Researcher: The target is a DUF4258 domain-containing protein from Negativicutes.

Target sequence: MYWTEHVGKRLIKRSISPDEVIQVLLHGQIIEHYEDDYPFPSCLSFSMIGTRPLHVVCSIGNGQLFIITAYEPDPTEWDTTFTKRRKEGGLS

Starting antibody Fv, numbered sequentially along its heavy (H:) and light (L:) chains: VH: EVQLVESGGGLVQPKGSLKLSCAASGFTFSDFNMNWVRQAPGKGLEWVARILKKARDSVTYYADSVKDRFTISRDDSQSMLYLQMNNLKTEDTAMYYCVRLKDQYWGQGTSVTVSS VL: DIQMTQSPASLSASVGETVTITCRASGNIYKHLAWFQQKQGKSPQLLVYNTNKLADGVPSRFSGSGSGTQYSLKINSLQPEDFGSYYCQHNDLNTSTFGGGTKLEIK

Here is the predicted structure of the unmutated complex.
């Protein structure tokens, strides 16, 4: 498991610990696949950590697992299960 | 058609600063990772920095040679990519390209010369 | 970090010949390799992506191959417009790496 200093600083600002990220990866569920992500495909994993919902975006490249970002899902963008995106309002 | 137009290059003294801009058009800018790549005169290509698309939290990455001196940023509302270059060195002299590497769209480049 | 070693550094060939340029990666890059052509005074142009897929408008005399750590660009029946520099390129998540380049000169 690997992440850069920039990602680490962002996680600290969001009060997300390395242990919480590990728990999402070990016990969470993959809720989206991003096969077209560049340079490597990535996926979005979700888990509740206690009462706290967390999303972790990760990618596997060159045999290594990269943590791209993690966050608490925004309720304006995600449904109450934290697993499905809200549709935009009804204008087409 | 996809277009990337760099600007802001010029002559600057060592330890000076310069900010490069790239105006993007012809695509939804916020959906793409963006990169800066440079080429010193008569030399090969060197990747400088990457900023991920908005959906990937606009995470940034840097080549070791520019880390802590250069800052890549984006303004998705204006479809602009930036490179703030501080503490410039003569080794930073190059043509700087704005690049959408996923499907390989390159700008024409903007020239930076760092010379006393 | 993956390092890319490109060879040869320069190459001289006649119109009509077939040439091959190679890139070796320091570890498995899983066919995530692109080839670029750069003419003097111009920005690089994509030739091949994902090892063997031709970019739009690229003549079929260009072909790419490889797997694991070893990759090649082949140019069949060399034309006068093919001279210039060629670069391989691989992306890692946190870095991007170009090969050192090959200058192709037409005799």
């Amino acid at each position: 498991m690997y992440w850069t200093e920039h990602v680490g600083k962002r996680l600290i600002k969001r009060s997300i610990s390395p242990d919480e990220v590990i728990q999402v990866l070990l016990h969470g569920q993959i809720i989206e696949h991003y096969e077209d992500d560049y340079p490597f495909p990535s996926c979005l994993s979700f888990s509740m950590i206690g009462t706290r919902p967390l999303h972790v975006v990760c990618s596997i490249g060159n045999g290594q697992l990269f943590i791209i970002t993690a966050y608490e899902p925004d309720p304006t963008e995600w449904d109450t299960t934290f697993t499905k995106r809200r549709k935009e309002g009804g204008l087409s | 058609e996809v277009q990337l137009v760099e600007s802001g290059g010029g002559l600057v003294q060592p330890k000076g600063s310069l900010k490069l801009s790239c105006a993007a058009s012809g695509f939804t800018f916020s959906d793409f990772n963006m990169n800066w790549v440079r080429q010193a005169p008569g030399k090969g290509l060197e990747w400088v920095a990457r900023i991920l698309k908005k959906a990937r939290d606009s995470v940034t990455y840097y080549a070791d040679s520019v880390k802590d001196r250069f800052t890549i940023s984006r303004d998705d509302s204006q479809s602009m990519l930036y490179l703030q270059m501080n503490n410039l060195k003569t080794e930073d002299t190059a043509m700087y390209y704005c690049v959408r590497l996923k499907d390989q769209y390159w700008g024409q480049g903007t020239s930076v010369t760092v010379s006393s | 970090d993956i390092q890319m070693t490109q060879s040869p550094a320069s190459l001289s060939a006649s119109v009509g010949e077939t040439v091959t340029i190679t890139c070796r990666a320091s570890g498995n890059i899983y066919k995530h390799l692109a080839w670029f052509q750069q003419k003097q005074g111009k920005s690089p142009q994509l030739l091949v992506y994902n090892t063997n897929k031709l970019a739009d408008g690229v003549p079929s005399r260009f072909s790419g191959s490889g797997s694991g750590t070893q990759y090649s660009l082949k140019i069949n029946s060399l034309q006068p417009e093919d001279f210039g520099s060629y670069y391989c390129q691989h992306n890692d998540l946190n870095t991007s790496t170009f090969g050192g380049g090959t200058k192709l000169e037409i005799k």

Modeller: Each variant's structure and change in binding come from computation, not measurement.

Researcher: Is the H:N33I + H:D57E candidate predicted to lose or gain affinity relative to the starting antibody?

Modeller: It is predicted to lose affinity. In the parent sequence, H:Asn33 in CDR-H1 hydrogen-bonds to the backbone of target Tyr38. H:Asp57 in CDR-H2 forms salt bridges with target Arg10 and Arg14 and a hydrogen bond with Thr69. The candidate has no reliable pose, so its contacts cannot tell us which replacement is responsible. Neither is kept.

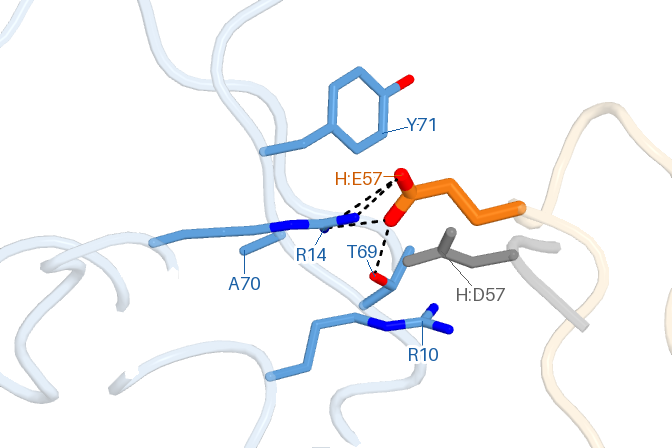
H:D57E near target Arg10, Arg14 and Thr69, with the old side chain gray, the new one orange and target residues blue. The close-ups each come from a single predicted structure, whose polar contacts are dashed; the text follows the consensus of the predictions, so the two can differ.

Researcher: What is the expected binding outcome of H:R56E + L:L93R?

Modeller: Probably diminished binding, so both are dropped. H:Arg56 in CDR-H2 lies against target Tyr34 and pairs with Asp37, while L:Leu93 in CDR-L3 rests on target Phe40, Phe66 and Ile68. Glutamate could repel Asp37, and arginine would bring charge into a hydrophobic patch. Both explanations are inferences, since this candidate's placement is also uncertain.

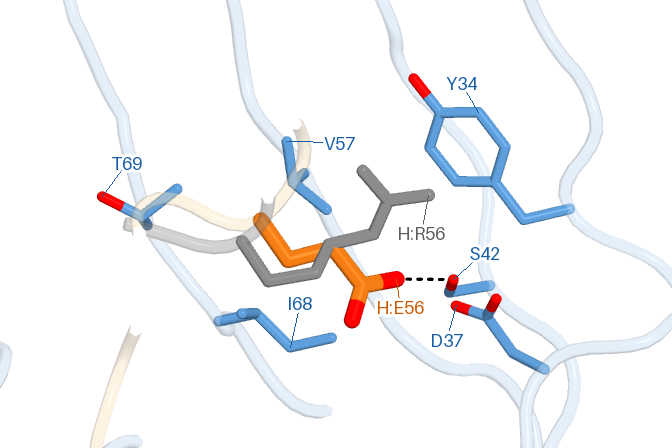
H:R56E beside target Tyr34, Asp37 and Ser42.

Researcher: Is H:A55P + L:Y30H an improvement over the parent sequence?

Modeller: Yes, a predicted improvement, and both replacements are kept. H:55 in CDR-H2 has no stable target contact as alanine or proline, and L:His30 in CDR-L1 touches target Asn62 as the tyrosine does. Proline restricts the backbone and might steady its loop, but the contacts do not explain the gain or assign it to either change.

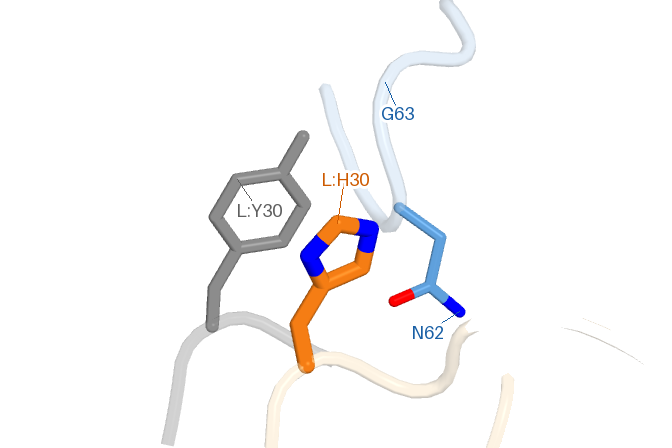
L:Y30H beside target Asn62 and Gly63.

Researcher: Does H:N33F + H:R56H lose or gain affinity?

Modeller: It gains affinity in the prediction and becomes the parent sequence. H:Phe33 exchanges a backbone hydrogen bond for packing against target Asp37 and Tyr38. H:His56 gives up arginine's salt bridge but keeps target Tyr34, reaches Val57 and Ile68, and hydrogen-bonds to Asp37 and Ser42. A compact ring with polar nitrogens seems suited to this partly hydrophobic, partly polar spot, although the two replacements share the credit. Elsewhere, H:Pro55 gains contact with target Tyr34, and H:Thr60 loses a hydrogen bond to target His6.

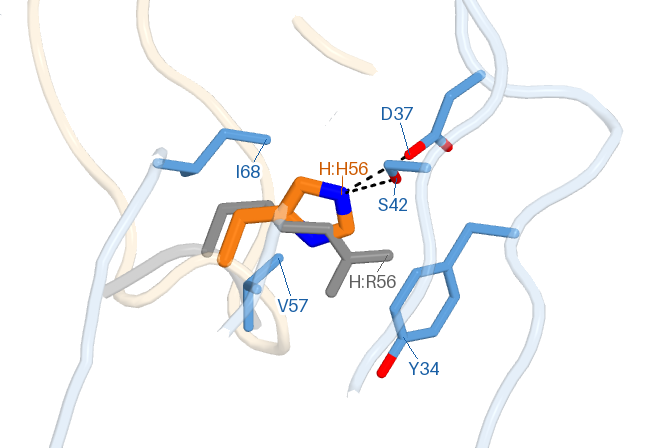
H:R56H among target Tyr34, Asp37, Ser42, Val57 and Ile68.

Researcher: What binding outcome is expected for L:H30N?

Modeller: Probably unchanged binding. The histidine rests against target Asn62, whereas the smaller asparagine only grazes Asn62 and Gly63. That this costs nothing apparent suggests the contact contributes little. The parent sequence keeps L:His30.

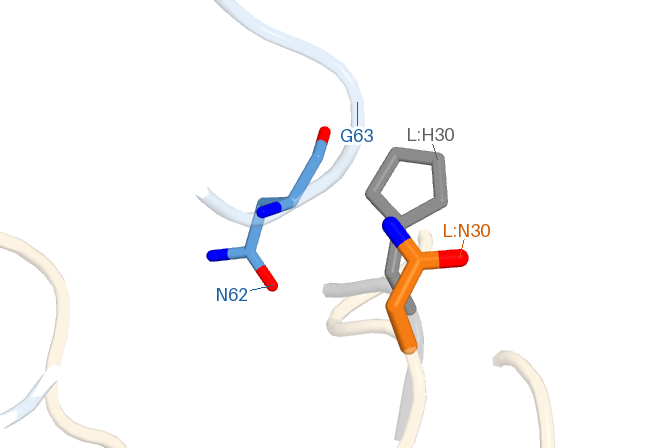
L:H30N near target Asn62 and Gly63.

Researcher: Does H:F33M improve on the parent sequence?

Modeller: No, it is a large predicted step backward. Methionine still touches target Tyr38 but loses Asp37. L:Leu93 and L:Asn94 pick up contacts, while H:Tyr61 loses target Thr4, L:His90 its hydrogen bond to target Asn62, and L:Asn91 its packing on target Pro39. Hydrophobicity alone appears insufficient here, and a flat, rigid ring may help seat both chains. H:Phe33 stays.

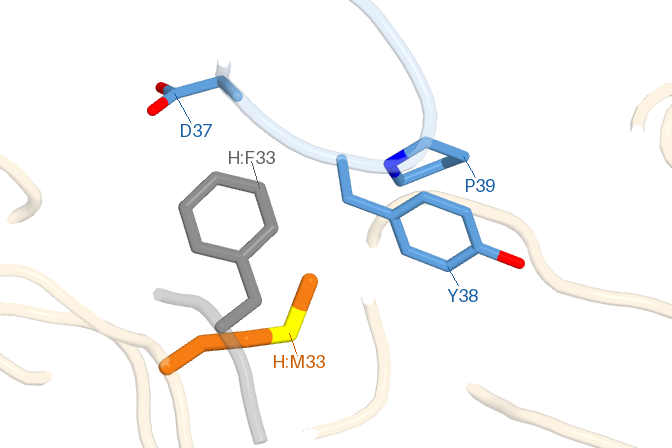
H:F33M beside target Asp37, Tyr38 and Pro39.

Researcher: Does the H:K102W candidate lose or gain affinity?

Modeller: It is predicted to lose a great deal. H:Lys102 in CDR-H3 packs against target Asp36 and Tyr38, and makes both a salt bridge and a backbone hydrogen bond with Asp36. Tryptophan retains only the Tyr38 contact. This acidic loop seems better served by a flexible, positive side chain than by a bulky ring, so lysine remains.

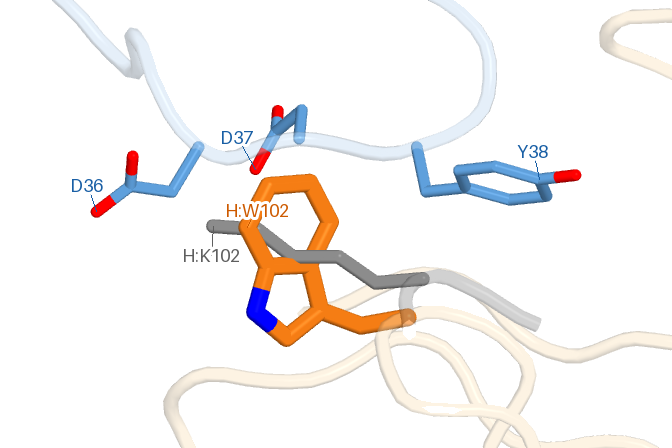
H:K102W near target Asp36, Asp37 and Tyr38.

Researcher: What is the expected outcome of H:H56I?

Modeller: Probably much weaker binding. Isoleucine keeps target Tyr34 and Val57, but loses Ile68 and cannot make histidine's hydrogen bonds to Asp37 and Ser42. H:Tyr61 also comes away from target Thr4. The site apparently needs its polar groups satisfied as well as its hydrophobic surface covered. H:His56 is retained.

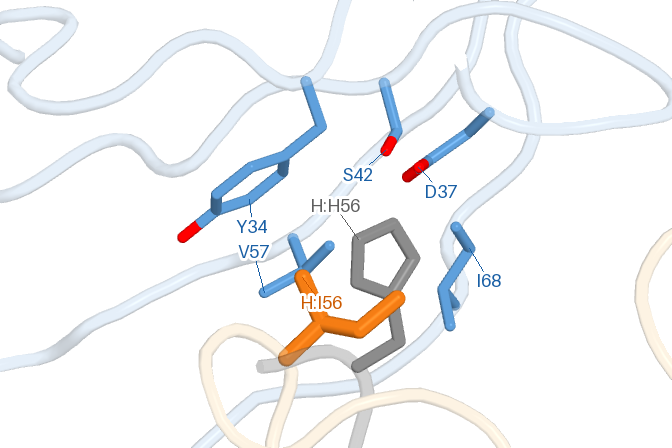
H:H56I among target Tyr34, Asp37, Ser42, Val57 and Ile68.

Researcher: Is H:L101F an improvement over the parent sequence?

Modeller: Yes, it is predicted to be, and it is carried forward. Both leucine and phenylalanine at this CDR-H3 position lie against target Tyr38, so no new partner explains the gain. An aromatic ring may simply fit the tyrosine better. The gain comes even though neighbouring H:Lys102 loses its hydrogen bond to the backbone of target Asp36.

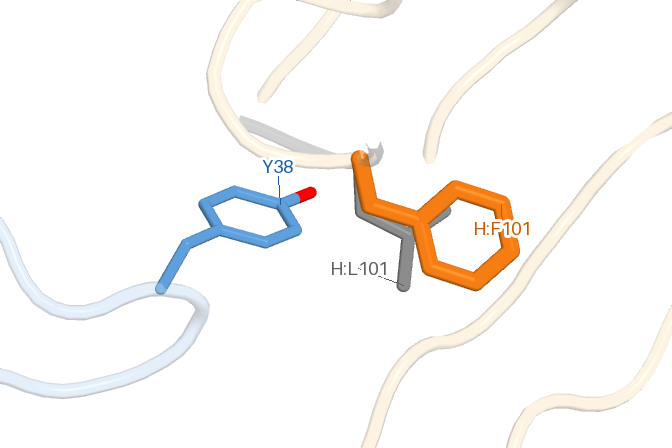
H:L101F beside target Tyr38.

Researcher: Does H:F33W + L:N94F lose or gain affinity?

Modeller: It loses heavily in the prediction, and neither replacement is kept. H:Trp33 touches target Asp37 and Ile68 but leaves Tyr38. In CDR-L3, L:Phe94 trades asparagine's hydrogen bond to target Tyr2 for packing against Tyr2, Thr4 and Phe66. Meanwhile, H:Asp57 loses its salt bridge to target Arg10, and L:Leu93 exchanges target Ile68 for Ser59. The extra bulk may shift the interface, though either ring could be responsible.

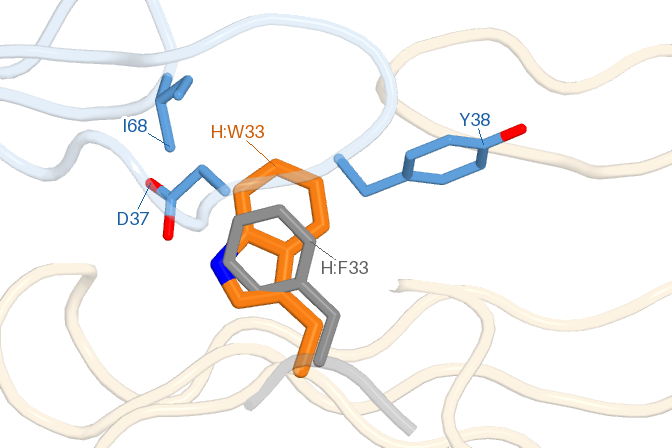
H:F33W near target Asp37, Tyr38 and Ile68.

Researcher: What is the expected binding outcome of H:L52I + H:F101L?

Modeller: Probably greatly diminished binding, so the parent sequence stands. H:52 in CDR-H2 only brushes target Ile68 with either side chain. H:Leu101 still meets target Tyr38, and H:Lys102 regains its backbone hydrogen bond to target Asp36, but H:Pro55 loses target Tyr34. Undoing the favorable H:L101F plausibly accounts for part of the loss, and isoleucine's branching near the backbone may also disturb CDR-H2.

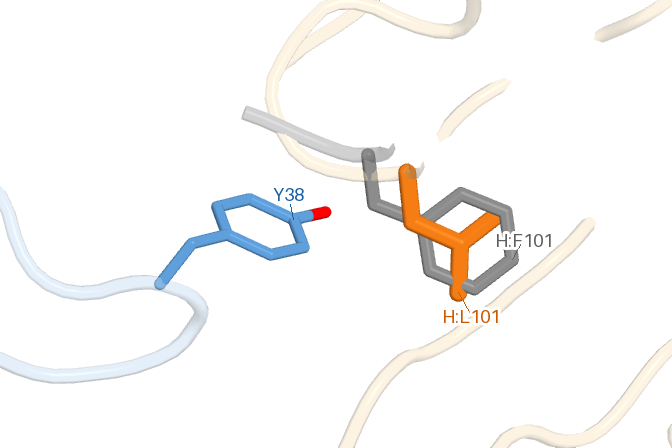
H:F101L beside target Tyr38.

Researcher: Does H:F33Q + L:D92N improve on the parent sequence?

Modeller: No, it is a large predicted setback, and both are dropped. H:Gln33 replaces the ring's packing with a hydrogen bond to the backbone of target Tyr38. In CDR-L3, L:Asp92 only skims target Pro39, Phe40 and Phe66, whereas asparagine packs against Phe40, Asn62 and Phe66 and hydrogen-bonds to Asn62. H:Lys102 again recovers its backbone hydrogen bond, and H:Pro55 loses target Tyr34. Given the methionine result, removing H:Phe33 is a likely cause, but L:D92N is not tested alone.

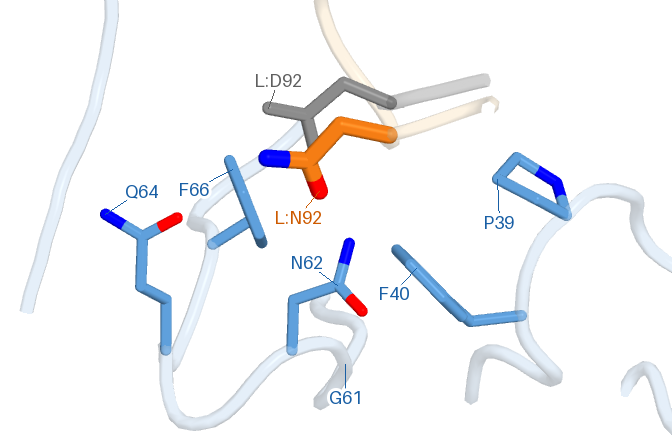
L:D92N near target Pro39, Phe40, Asn62 and Phe66.

Researcher: Does H:F33R + L:N91M lose or gain affinity?

Modeller: It is expected to lose substantially, so neither is adopted. H:Arg33 forms a salt bridge with target Asp37 and a hydrogen bond to the Tyr38 backbone, in place of phenylalanine's packing. In CDR-L3, L:Met91 keeps asparagine's contact with target Tyr38 but loses Pro39. The new polar bonds apparently cannot offset the poorer fit around this loop, though the two effects cannot be separated.

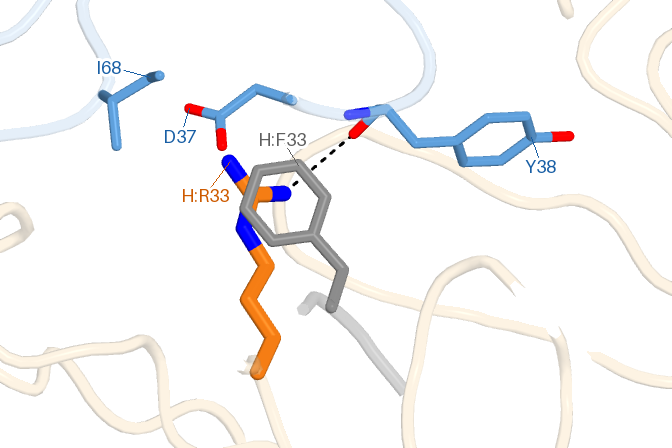
H:F33R near target Asp37, Tyr38 and Ile68.

Researcher: What binding outcome is expected for H:V59I?

Modeller: Probably about the same binding. H:Val59 in CDR-H2 makes only glancing contact with target Arg10 and Ile68. The larger isoleucine reaches target His6, while L:Leu93 loses target Ile68. These changes may cancel out, and valine stays.

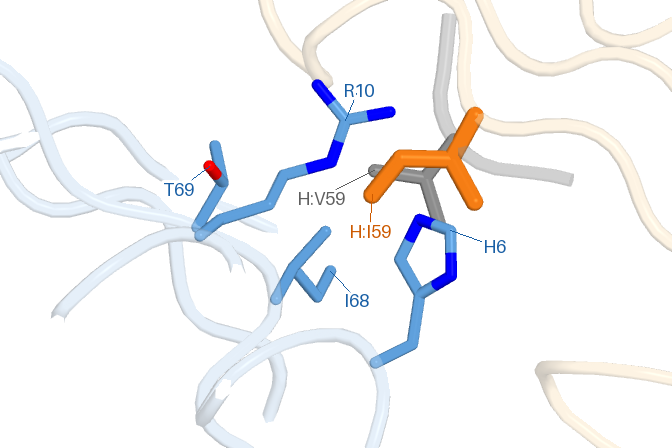
H:V59I near target His6, Arg10 and Ile68.

Researcher: Is H:D57E an improvement over the parent sequence?

Modeller: Yes, a predicted improvement, and it is kept. Glutamate preserves aspartate's salt bridges to target Arg10 and Arg14, along with its packing and hydrogen bond at Thr69. It stops packing against Arg10 and instead reaches Tyr71. The extra methylene may let the same charge sit more comfortably. The earlier loss with H:N33I + H:D57E could therefore reflect the isoleucine or the different parent sequence.

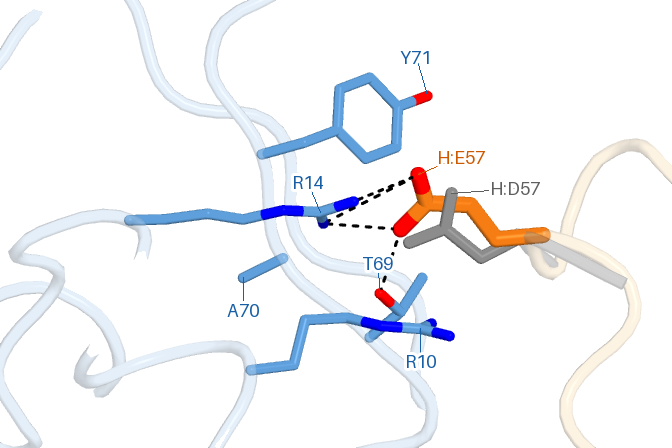
H:D57E beside target Arg10, Arg14, Thr69 and Tyr71.

Researcher: Which candidate is best overall, and what does this target want from a binder?

Modeller: The best carries H:N33F + H:A55P + H:R56H + H:D57E + H:L101F + L:Y30H. Its modelled interface is confident, and it is predicted to bind far better than the starting antibody.

Final sequence: VH: EVQLVESGGGLVQPKGSLKLSCAASGFTFSDFFMNWVRQAPGKGLEWVARILKKPHESVTYYADSVKDRFTISRDDSQSMLYLQMNNLKTEDTAMYYCVRFKDQYWGQGTSVTVSS VL: DIQMTQSPASLSASVGETVTITCRASGNIHKHLAWFQQKQGKSPQLLVYNTNKLADGVPSRFSGSGSGTQYSLKINSLQPEDFGSYYCQHNDLNTSTFGGGTKLEIK

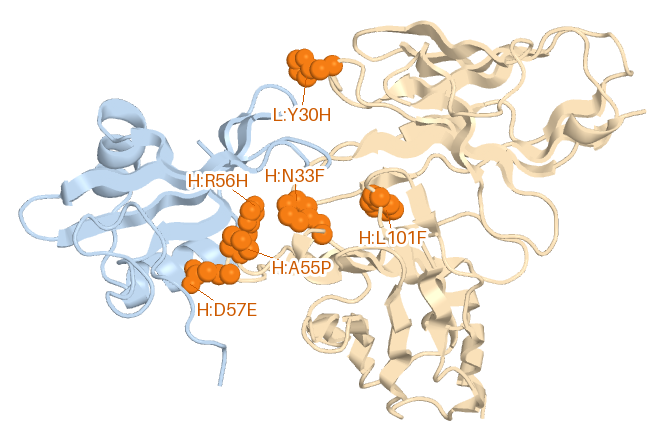
The whole final complex, with the target pale blue, the binder pale orange and side chains that differ from the start as orange spheres.

The predictions favor phenylalanines at H:33 and H:101 against target Tyr38, with lysine at H:102 beside the same acidic loop. In CDR-H2, they favor histidine at H:56, which packs against target Tyr34, Val57 and Ile68 while hydrogen-bonding to Asp37 and Ser42. At H:57, they favor an acid facing target Arg10 and Arg14, preferably glutamate in this setting.

The best light chain keeps L:Leu93 on target Phe66 and Ile68, with small polar neighbours bonding to target Tyr38, Asn62 and Tyr2, although none of these CDR-L3 positions is tested alone. L:30 and H:59 tolerate the modest changes tried.

The predictions argue against methionine at H:33, isoleucine at H:56 and tryptophan at H:102. Paired replacements also suggest avoiding larger or polar substitutes for H:Phe33, negative charge at H:56 and positive charge at L:93.